# Nanobody substitutions against a Micrococcales N-acetyltransferase domain-containing protein

Target sequence: MAALEFRPANEVPFDDVQTVLGSSQAGRCQCQRQVLGDRSWWDMPVGERRMRLAEQSCAGDPAAPTTSGLVAYDDGEPAGWVAVAPRPTYRRYYGRSPVVWRGRHEDRDDDGVWVAACFVVRAGHRGGGLMYELAAAAVDFARSRGATALEGYPIVAADGGEVVWDEASVGTPQVFAAAGLTQVSAPTSRRRVVRIDFDEVSPP

Starting nanobody: EVQLVESGGGLVQTGDSLRLSCAASGSISKFRLMAWFRQAPGKQRELVARVARNGYIEYADFAKVRFTISRDTAKQTVYLQMSSLRPEDTAVYYCAVVRRLRDYWGQGTQVTVSS

Modelled complex:
């Protein structure tokens, strides 16, 4: 059944993004956790987080050259969100102790490397594999917008442990693996760095 | 700081061809995206064509058959080749590029297609 559609966030109303995020933990975060450094995050009111997401996504502006995410529609209903943008967008990973960079020797400011940084599946749309579809869509989108690679930074759940919102929203190793990303680093017992590199596309 | 200068616009007849040029002040190989947009009087600006650094190209539906986006890294220039022009193609055409986390726009070049 081909009822699932993915649209760049600048091509949809911001209200659709808010519908996916809801009023719980996703609605309080507004996907700002990865964009902000730790101190800025803790101090920022939810209303300001929401305004920043609107600006970053360019929601409602189809003529914007860029956007920061995709919205999934399930039979016309907003059902999911993935934040996907150049890696330098996500300032959390550029802090004083940047775990994701351990043992890696590359240009950290390379805006050709993108990250699928935040996944949200709308309440009532869970359990149908939408996070897998969001990751696949993020790969295709990043490639179509000039990325040379896409990364993810999933957290492995502790054995028998509970995964908190901040950890669950970054995706899982299984979701990224299904989208074709492979592990390139395991800098801690729980953090993984996964990546897919893209081939060049010949012009039509 | 990136500066873009569009040229090649003008007054042409229905059915004519026209090539727009967008000269960049720096290396276009560093731009992640390069695009042409247009804005007709009283209308919203709309995408015409986009080329990504990796060669992926997207055209608006109205442009797929009649327009071609290309680039010349030796000349630091992005082109829009327009053929079979129609009066509804009359608009100001803007070049836009994305480098790092910023977008840059030219001032636009007018294309007028008479019947």
């Amino acid at each position: 059944m081909a009822a699932l559609e993915f649209r760049p966030a600048n091509e949809v109303p911001f209200d659709d993004v808010q519908t996916v995020l809801g009023s719980s933990q996703a609605g309080r975060c507004q996907c700002q956790r990865q964009v902000l450094g730790d101190r800025s995050w803790w101090d920022m009111p939810v209303g300001e987080r929401r305004m920043r997401l609107a600006e970053q996504s360019c929601a409602g502006d189809p003529a914007a050259p860029t956007t920061s995410g995709l919205v999934a529609y399930d039979d016309g209903e907003p059902a999911g969100w993935v934040a996907v943008a150049p890696r330098p967008t996500y300032r959390r990973y550029y802090g004083r102790s940047p775990v994701v960079w351990r043992g890696r020797h590359e240009d950290r400011d390379d805006d050709g490397v993108w990250v699928a940084a935040c996944f949200v599946v709308r309440a009532g749309h869970r359990g149908g594999g939408l996070m897998y579809e969001l990751a696949a869509a993020a790969v295709d989108f990043a490639r179509s917008r000039g990325a040379t690679a896409l990364e993810g930074y999933p957290i492995v759940a502790a054995d028998g442990g509970e995964v908190v919102w901040d950890e669950a929203s970054v995706g899982t190793p299984q979701v990224f693996a299904a989208a074709g990303l492979t592990q390139v680093s395991a800098p801690t017992s729980r953090r993984r760095v996964v990546r897919i590199d893209f081939d060049e596309v010949s012009p039509p | 700081e990136v500066q873009l200068v569009e040229s090649g616009g003008g007054l042409v007849q229905t059915g004519d061809s026209l090539r727009l040029s967008c000269a960049a002040s720096g290396s276009i190989s560093k731009f992640r995206l390069m695009a042409w947009f247009r804005q007709a009087p009283g209308k919203q600006r709309e995408l015409v064509a986009r080329v990504a650094r990796n060669g992926y190209i997207e055209y608006a539906d109205f442009a797929k058959v009649r327009f071609t986006i290309s680039r010349d890294t030796a000349k630091q220039t992005v082109y829009l080749q327009m053929s079979s022009l129609r009066p509804e193609d009359t608009a100001v055409y803007y070049c836009a590029v994305v480098r790092r986390l910023r977008d840059y726009w030219g001032q636009g070049t007018q294309v007028t297609v008479s019947s």

The site on this N-acetyltransferase domain-containing protein includes a loop bearing A63, P65 and T66, a patch around P86 and P88, the acidic D109–D111 loop beside W114, a helix ending in R143–R145 and followed by G146, and the tail around V201. Numbering is sequential along each chain, without an antibody scheme. All structures and binding changes here are computational predictions, unconfirmed by measurement.

Every substitution is in the nanobody, and each candidate is built on, and compared with, the best design so far.

1. Q: What does I28L/R32L do in CDR1?

A: The candidate is expected to be a much weaker binder. Nanobody I28 has no lasting contact, while R32 rests on target W114 and G146 and hydrogen-bonds to the R145 backbone. Leucine cannot supply that side-chain bond, but without a reliable pose the cause is uncertain.

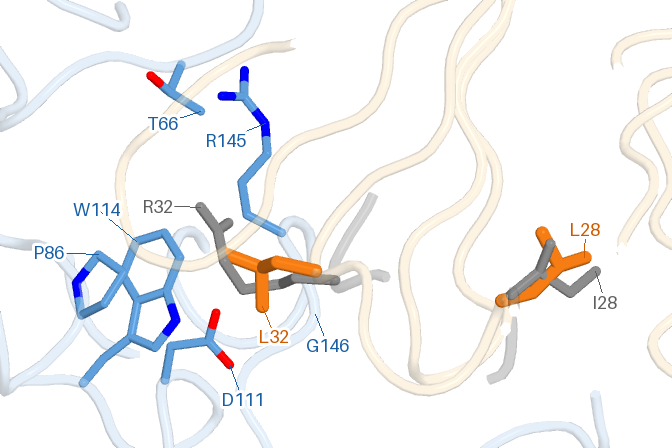
I28L/R32L near target W114, R145 and G146, with old side chains gray, new ones orange and target residues blue. These views use one predicted model apiece and draw its polar contacts as dashes; a bond that most other predictions lack is treated as absent in the text.

2. Q: How does R53I/R99G fare?

A: A much weaker binder is expected. R53 in CDR2 forms a salt bridge with target D111, which R99 in CDR3 only grazes. Removing two positive charges beside an acidic loop may be costly, though the candidate cannot be confidently placed.

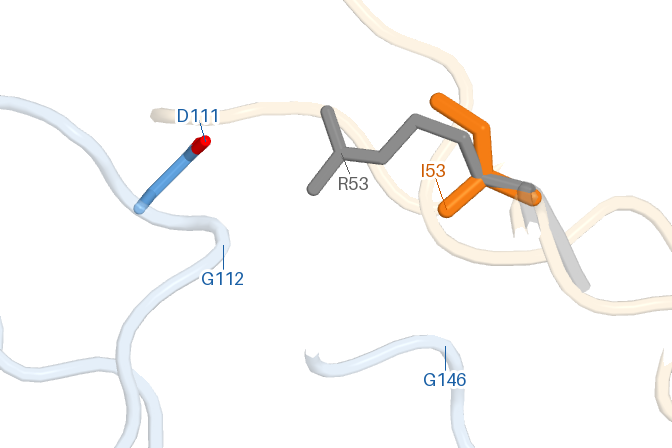
R53I near target D111, G112 and G146.

3. Q: What follows from L33K/N54F?

A: Predicted binding is far weaker, with no dependable pose. L33 in CDR1 lies against target R145, where lysine could meet repulsion. N54 in CDR2 hydrogen-bonds to the target's R143 backbone, which a phenyl ring cannot do.

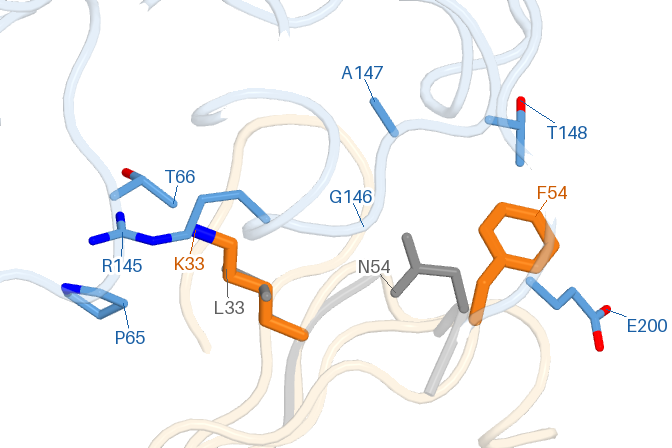
L33K/N54F laid onto the earlier design's pose, near target R145, G146 and T148.

4. Q: What about L33Y/G55D?

A: This is expected to be a much weaker binder, and its position is unresolved. Tyrosine may crowd target R145, while aspartate adds charge and restricts the backbone where CDR2's G55 skims target V201–P203.

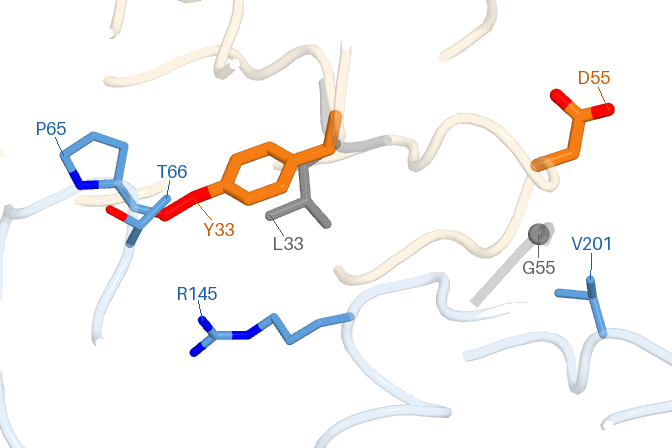
L33Y/G55D near target R145 and V201.

5. Q: How does I57T/R99G compare?

A: The expectation is a far weaker binder, with no trustworthy pose. Threonine offers less nonpolar surface where CDR2's I57 meets target P203 and P204, and glycine may loosen CDR3.

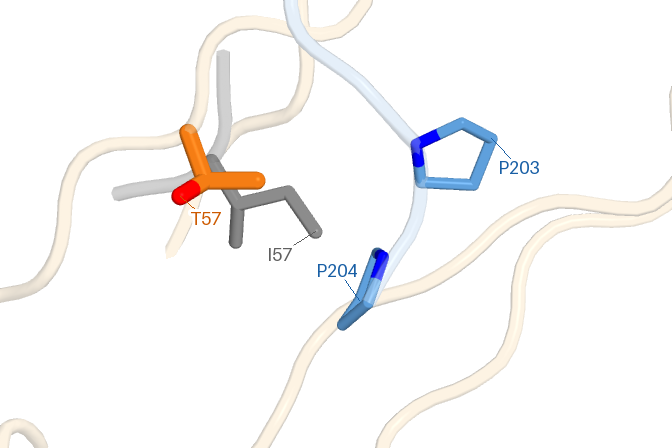
I57T near target P203 and P204.

6. Q: What is the effect of R53S/G55Y?

A: It is expected to bind much more weakly. Serine gives up the salt bridge to target D111, and tyrosine adds bulk beside V201–P203. No convincing pose emerges to separate these effects.

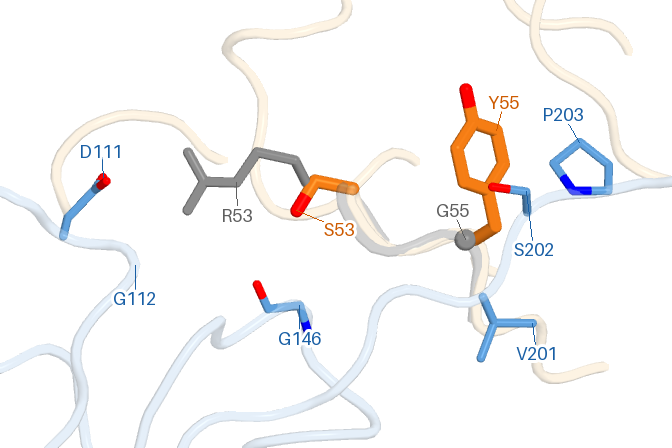
R53S/G55Y near target D111 and V201–P203.

7. Q: What does R99Y/D103P do in CDR3?

A: The candidate is expected to be a stronger binder and becomes the best design so far. Y99 makes no persistent contact, and P103 lies against target P65 as D103 did. The contacts do not explain the gain, although proline might stiffen CDR3 or better suit its nonpolar neighbour.

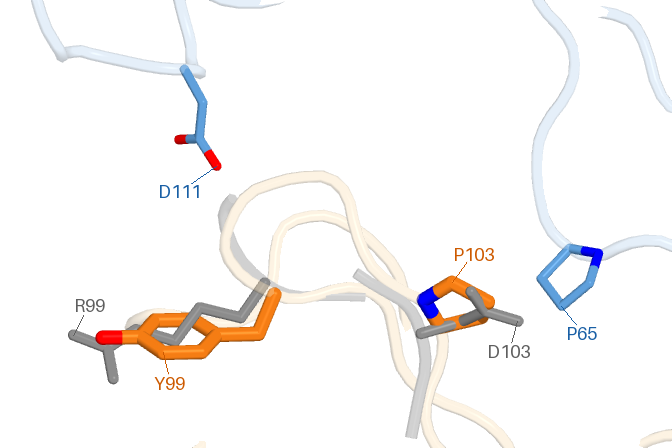
R99Y/D103P near target P65 and D111.

8. Q: How does L33I/R53Q fare?

A: It is expected to be a comparable binder and is not kept. I33 preserves the contact with target R145. R53 only brushes D111 in the best design so far, so glutamine gives up little. Nanobody R32 meanwhile leaves target W114 and the R145 backbone for salt bridges with D110 and D111, perhaps compensating.

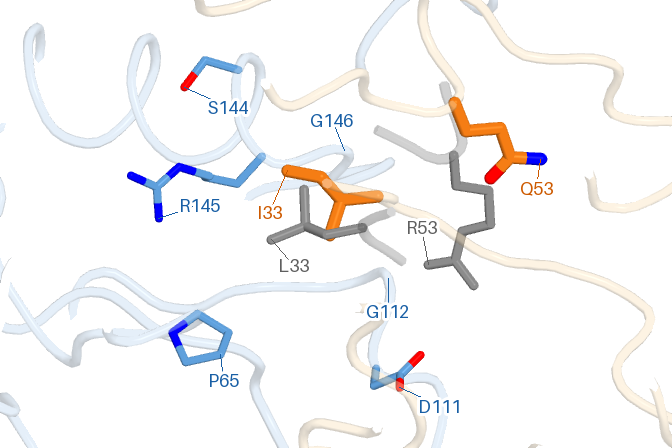
L33I/R53Q near target D111 and R145.

9. Q: What comes of R32H/R50E?

A: A far weaker binder is expected, with no credible pose. Histidine shortens the side chain that reaches target W114 and the R145 backbone. R50 in CDR2 lies against R145 despite their like charges, so glutamate looks attractive, yet it may sacrifice useful packing.

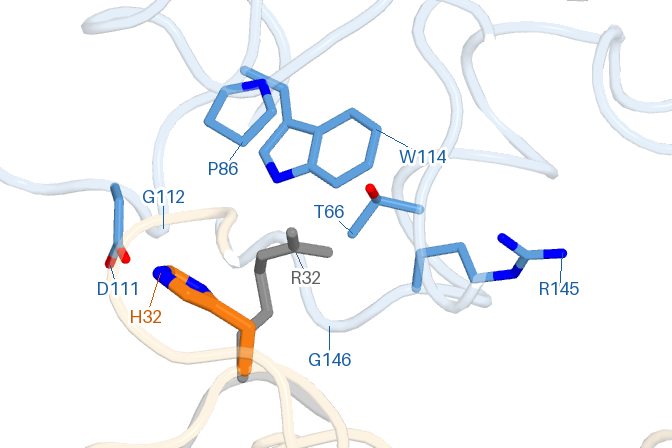
R32H laid onto the earlier design's pose, near target W114, R145 and G146.

10. Q: What does I28L/R32L do with Y99 and P103 present?

A: Now it is expected to be a stronger binder, and both substitutions carry forward. L28 stays off the target, while L32 keeps the packing on W114 and G146 without the hydrogen bond. Nanobody N54 gains contact with G146, and R100 loses its backbone bond to D111. The contrast with candidate 1 suggests that this pair's effect depends on CDR3.

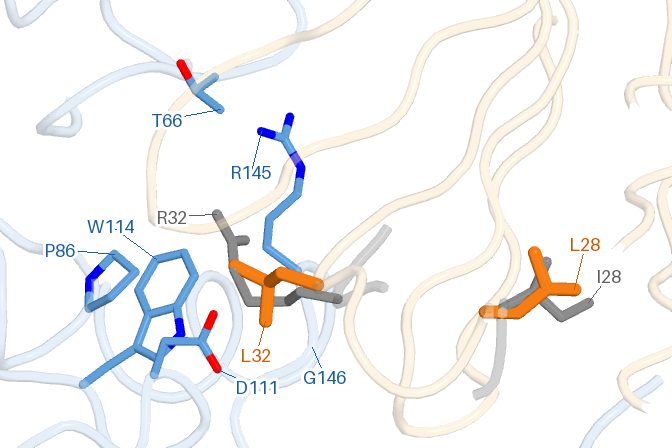
I28L/R32L near target D111, W114 and G146.

11. Q: What about R53Y/V98T?

A: This candidate is expected to be a much weaker binder. R53 bridges to target D111 again in the best design so far, whereas Y53 merely grazes G146. In CDR3, polar T98 loosens valine's contact with target T66. Nanobody N54 also loses a bond to the A147 backbone, suggesting a wider shift.

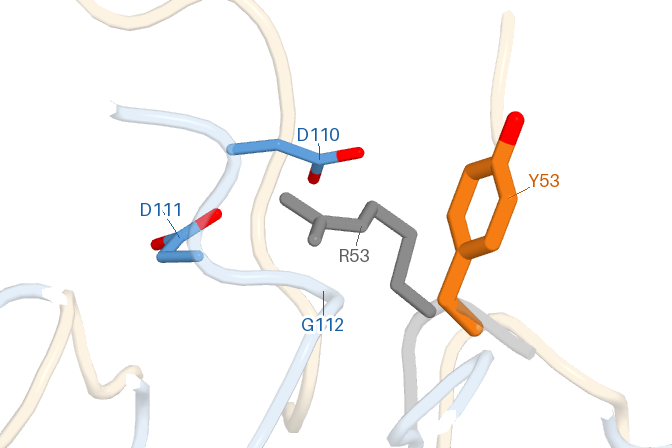
R53Y near target D110, D111 and G112.

12. Q: How does Y56N/P103F compare?

A: Much weaker binding is predicted, and the pose is uncertain. Asparagine removes the CDR2 ring resting on target S144, while phenylalanine replaces the compact proline against P65. Either could be responsible.

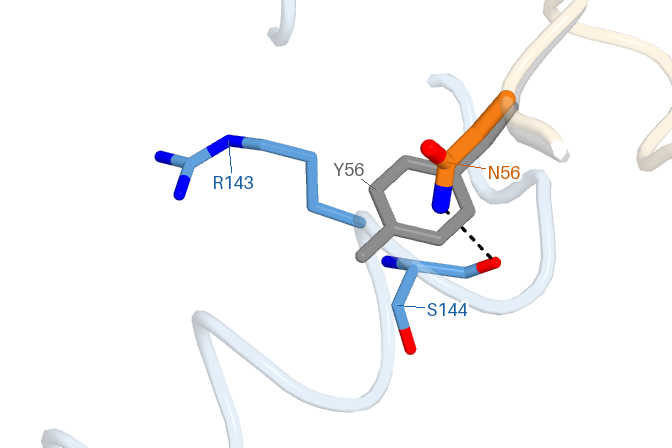
Y56N near target R143 and S144.

13. Q: What follows from L32Y/N54F?

A: It is expected to be a far weaker binder. Y32 meets target P86 and D111 instead of W114 and G146. F54 reaches T148 and E200 and keeps the main-chain bond with V201, but loses asparagine's bonds to the R143 and A147 backbones. The new packing apparently cannot replace what is lost.

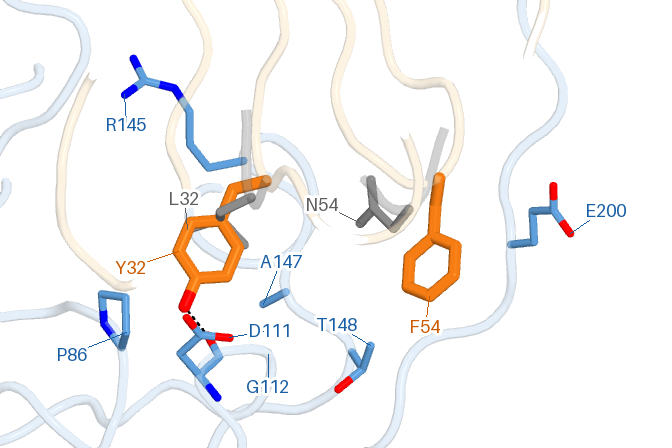
L32Y/N54F near target P86, D111, T148 and E200.

14. Q: What is the effect of N54E/L101M?

A: Expect a much weaker binder, with no settled pose. Glutamate lacks asparagine's amide for donating hydrogen bonds to the target backbone. Flexible methionine may also fit target P86 and P88 less well than CDR3's L101.

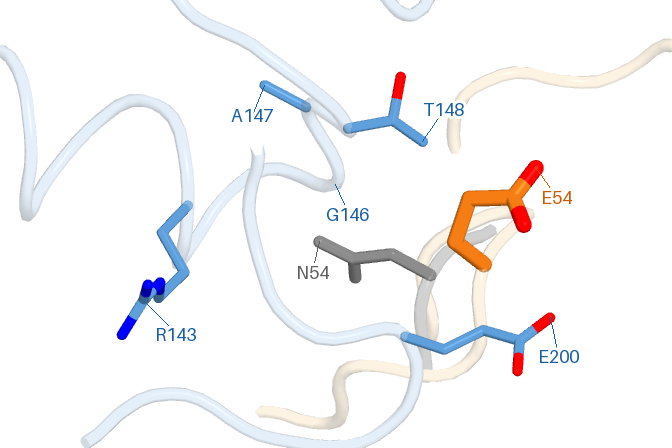
N54E near target R143, A147 and E200.

15. Q: How does A52G/R100Y fare?

A: A stronger binder is expected, and both substitutions are kept. G52 in CDR2 gives up alanine's contact with target R145. Where R100 only skimmed D111, Y100 lies against P88 and D109, hydrogen-bonds to D109 and bonds through its backbone to D111. Nanobody R53 adds a salt bridge to D110. Tyrosine's ring and hydroxyl plausibly suit this mixed surface, though its contribution is not isolated.

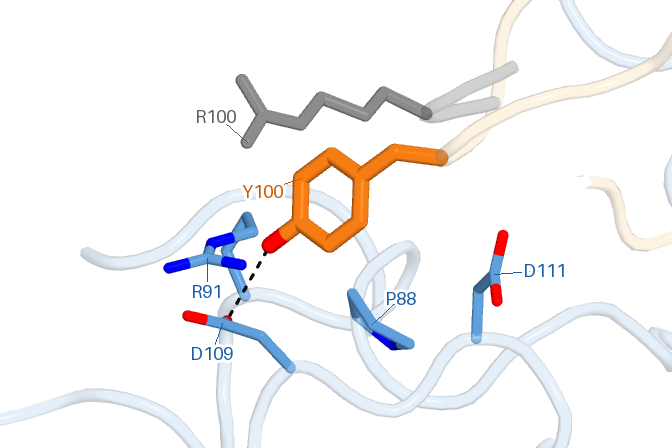
R100Y near target P88, D109 and D111.

16. Q: What does R50T/G52E do?

A: The candidate is expected to be a much weaker binder and has no reliable placement. Threonine removes the like charge beside target R145 but probably the packing too, and glutamate may not fit where glycine skirts G146.

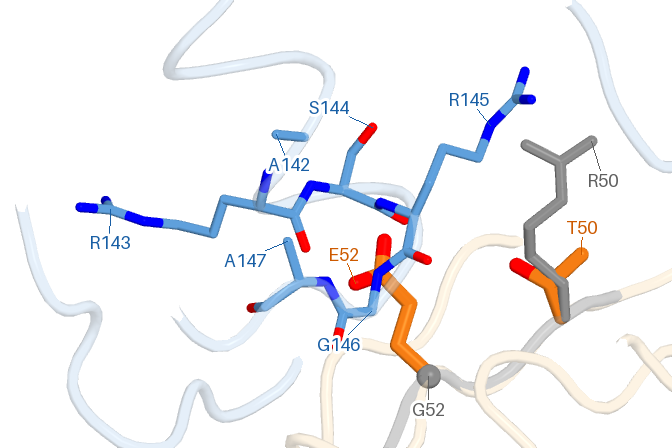
R50T/G52E laid onto the earlier design's pose, near target S144, R145 and G146.

17. Q: What about R53H/N54R?

A: Predicted binding is far weaker, with the pose left unclear. Shorter, mostly neutral histidine is unlikely to retain the salt bridges to target D110 and D111, and arginine may be too long for asparagine's place by R143 and A147.

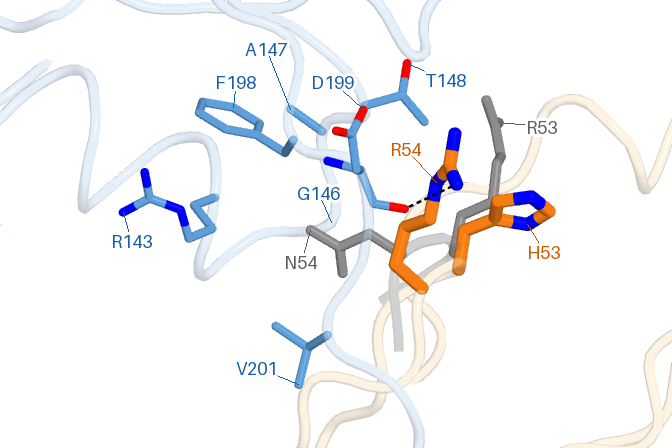
R53H/N54R near target R143, A147 and D199.

18. Q: How does L33V/R53M compare?

A: It is expected to be a much weaker binder. Smaller V33 hardly reaches target R145, and neutral M53 rests on G112 in place of the salt bridges. Nanobody Y100 also loses its hold on D109, so the disruption seems to spread.

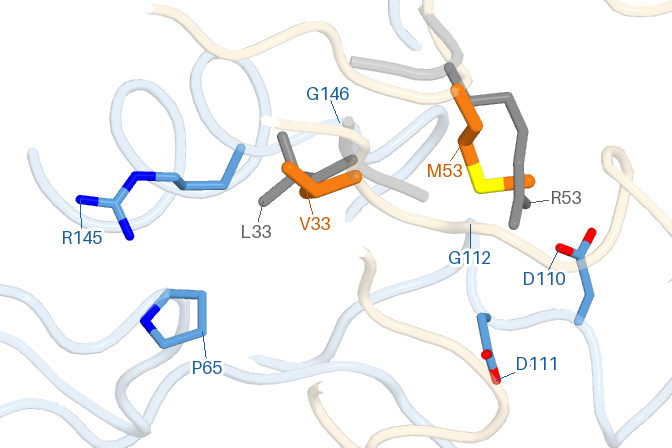
L33V/R53M near target D110, D111, G112 and R145.

The best design overall is candidate 15. It carries I28L/R32L/A52G/R99Y/R100Y/D103P and is expected to be a much stronger binder than the starting nanobody, with a confidently modelled interface.

Final nanobody: EVQLVESGGGLVQTGDSLRLSCAASGSLSKFLLMAWFRQAPGKQRELVARVGRNGYIEYADFAKVRFTISRDTAKQTVYLQMSSLRPEDTAVYYCAVVYYLRPYWGQGTQVTVSS

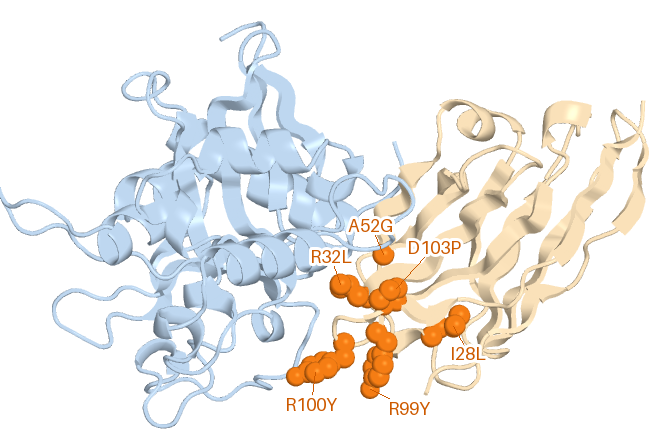
The final complex, with the target pale blue, the nanobody pale orange and side chains that differ from the start as orange spheres.

What does this target want? Since substitutions always came in pairs, preferences at single positions are inferences. At the acidic loop, the predictions favor nanobody R53 for salt bridges to target D110 and D111, and Y100 for packing on P88 and hydrogen bonding to D109. At the helix end, they favor N54's small amide against the R143 and A147 backbones, Y56's ring on S144, and R50 plus leucine or isoleucine at 33 against R145.

Nonpolar contacts complete the predicted interface: nanobody L32 on target W114 and G146, V98 on T66, L101 on P86 and P88, and P103 on P65, with framework F37, R45 and W105 covering the A63–P65 stretch.

The predictions argue against replacing N54, putting large or charged side chains at 52 or 55, or changing R50 merely to relieve its like charge. They also discourage removing R53's charge while it forms salt bridges. Context matters: leucines at 28 and 32 are favored only once Y99 and P103 are in place.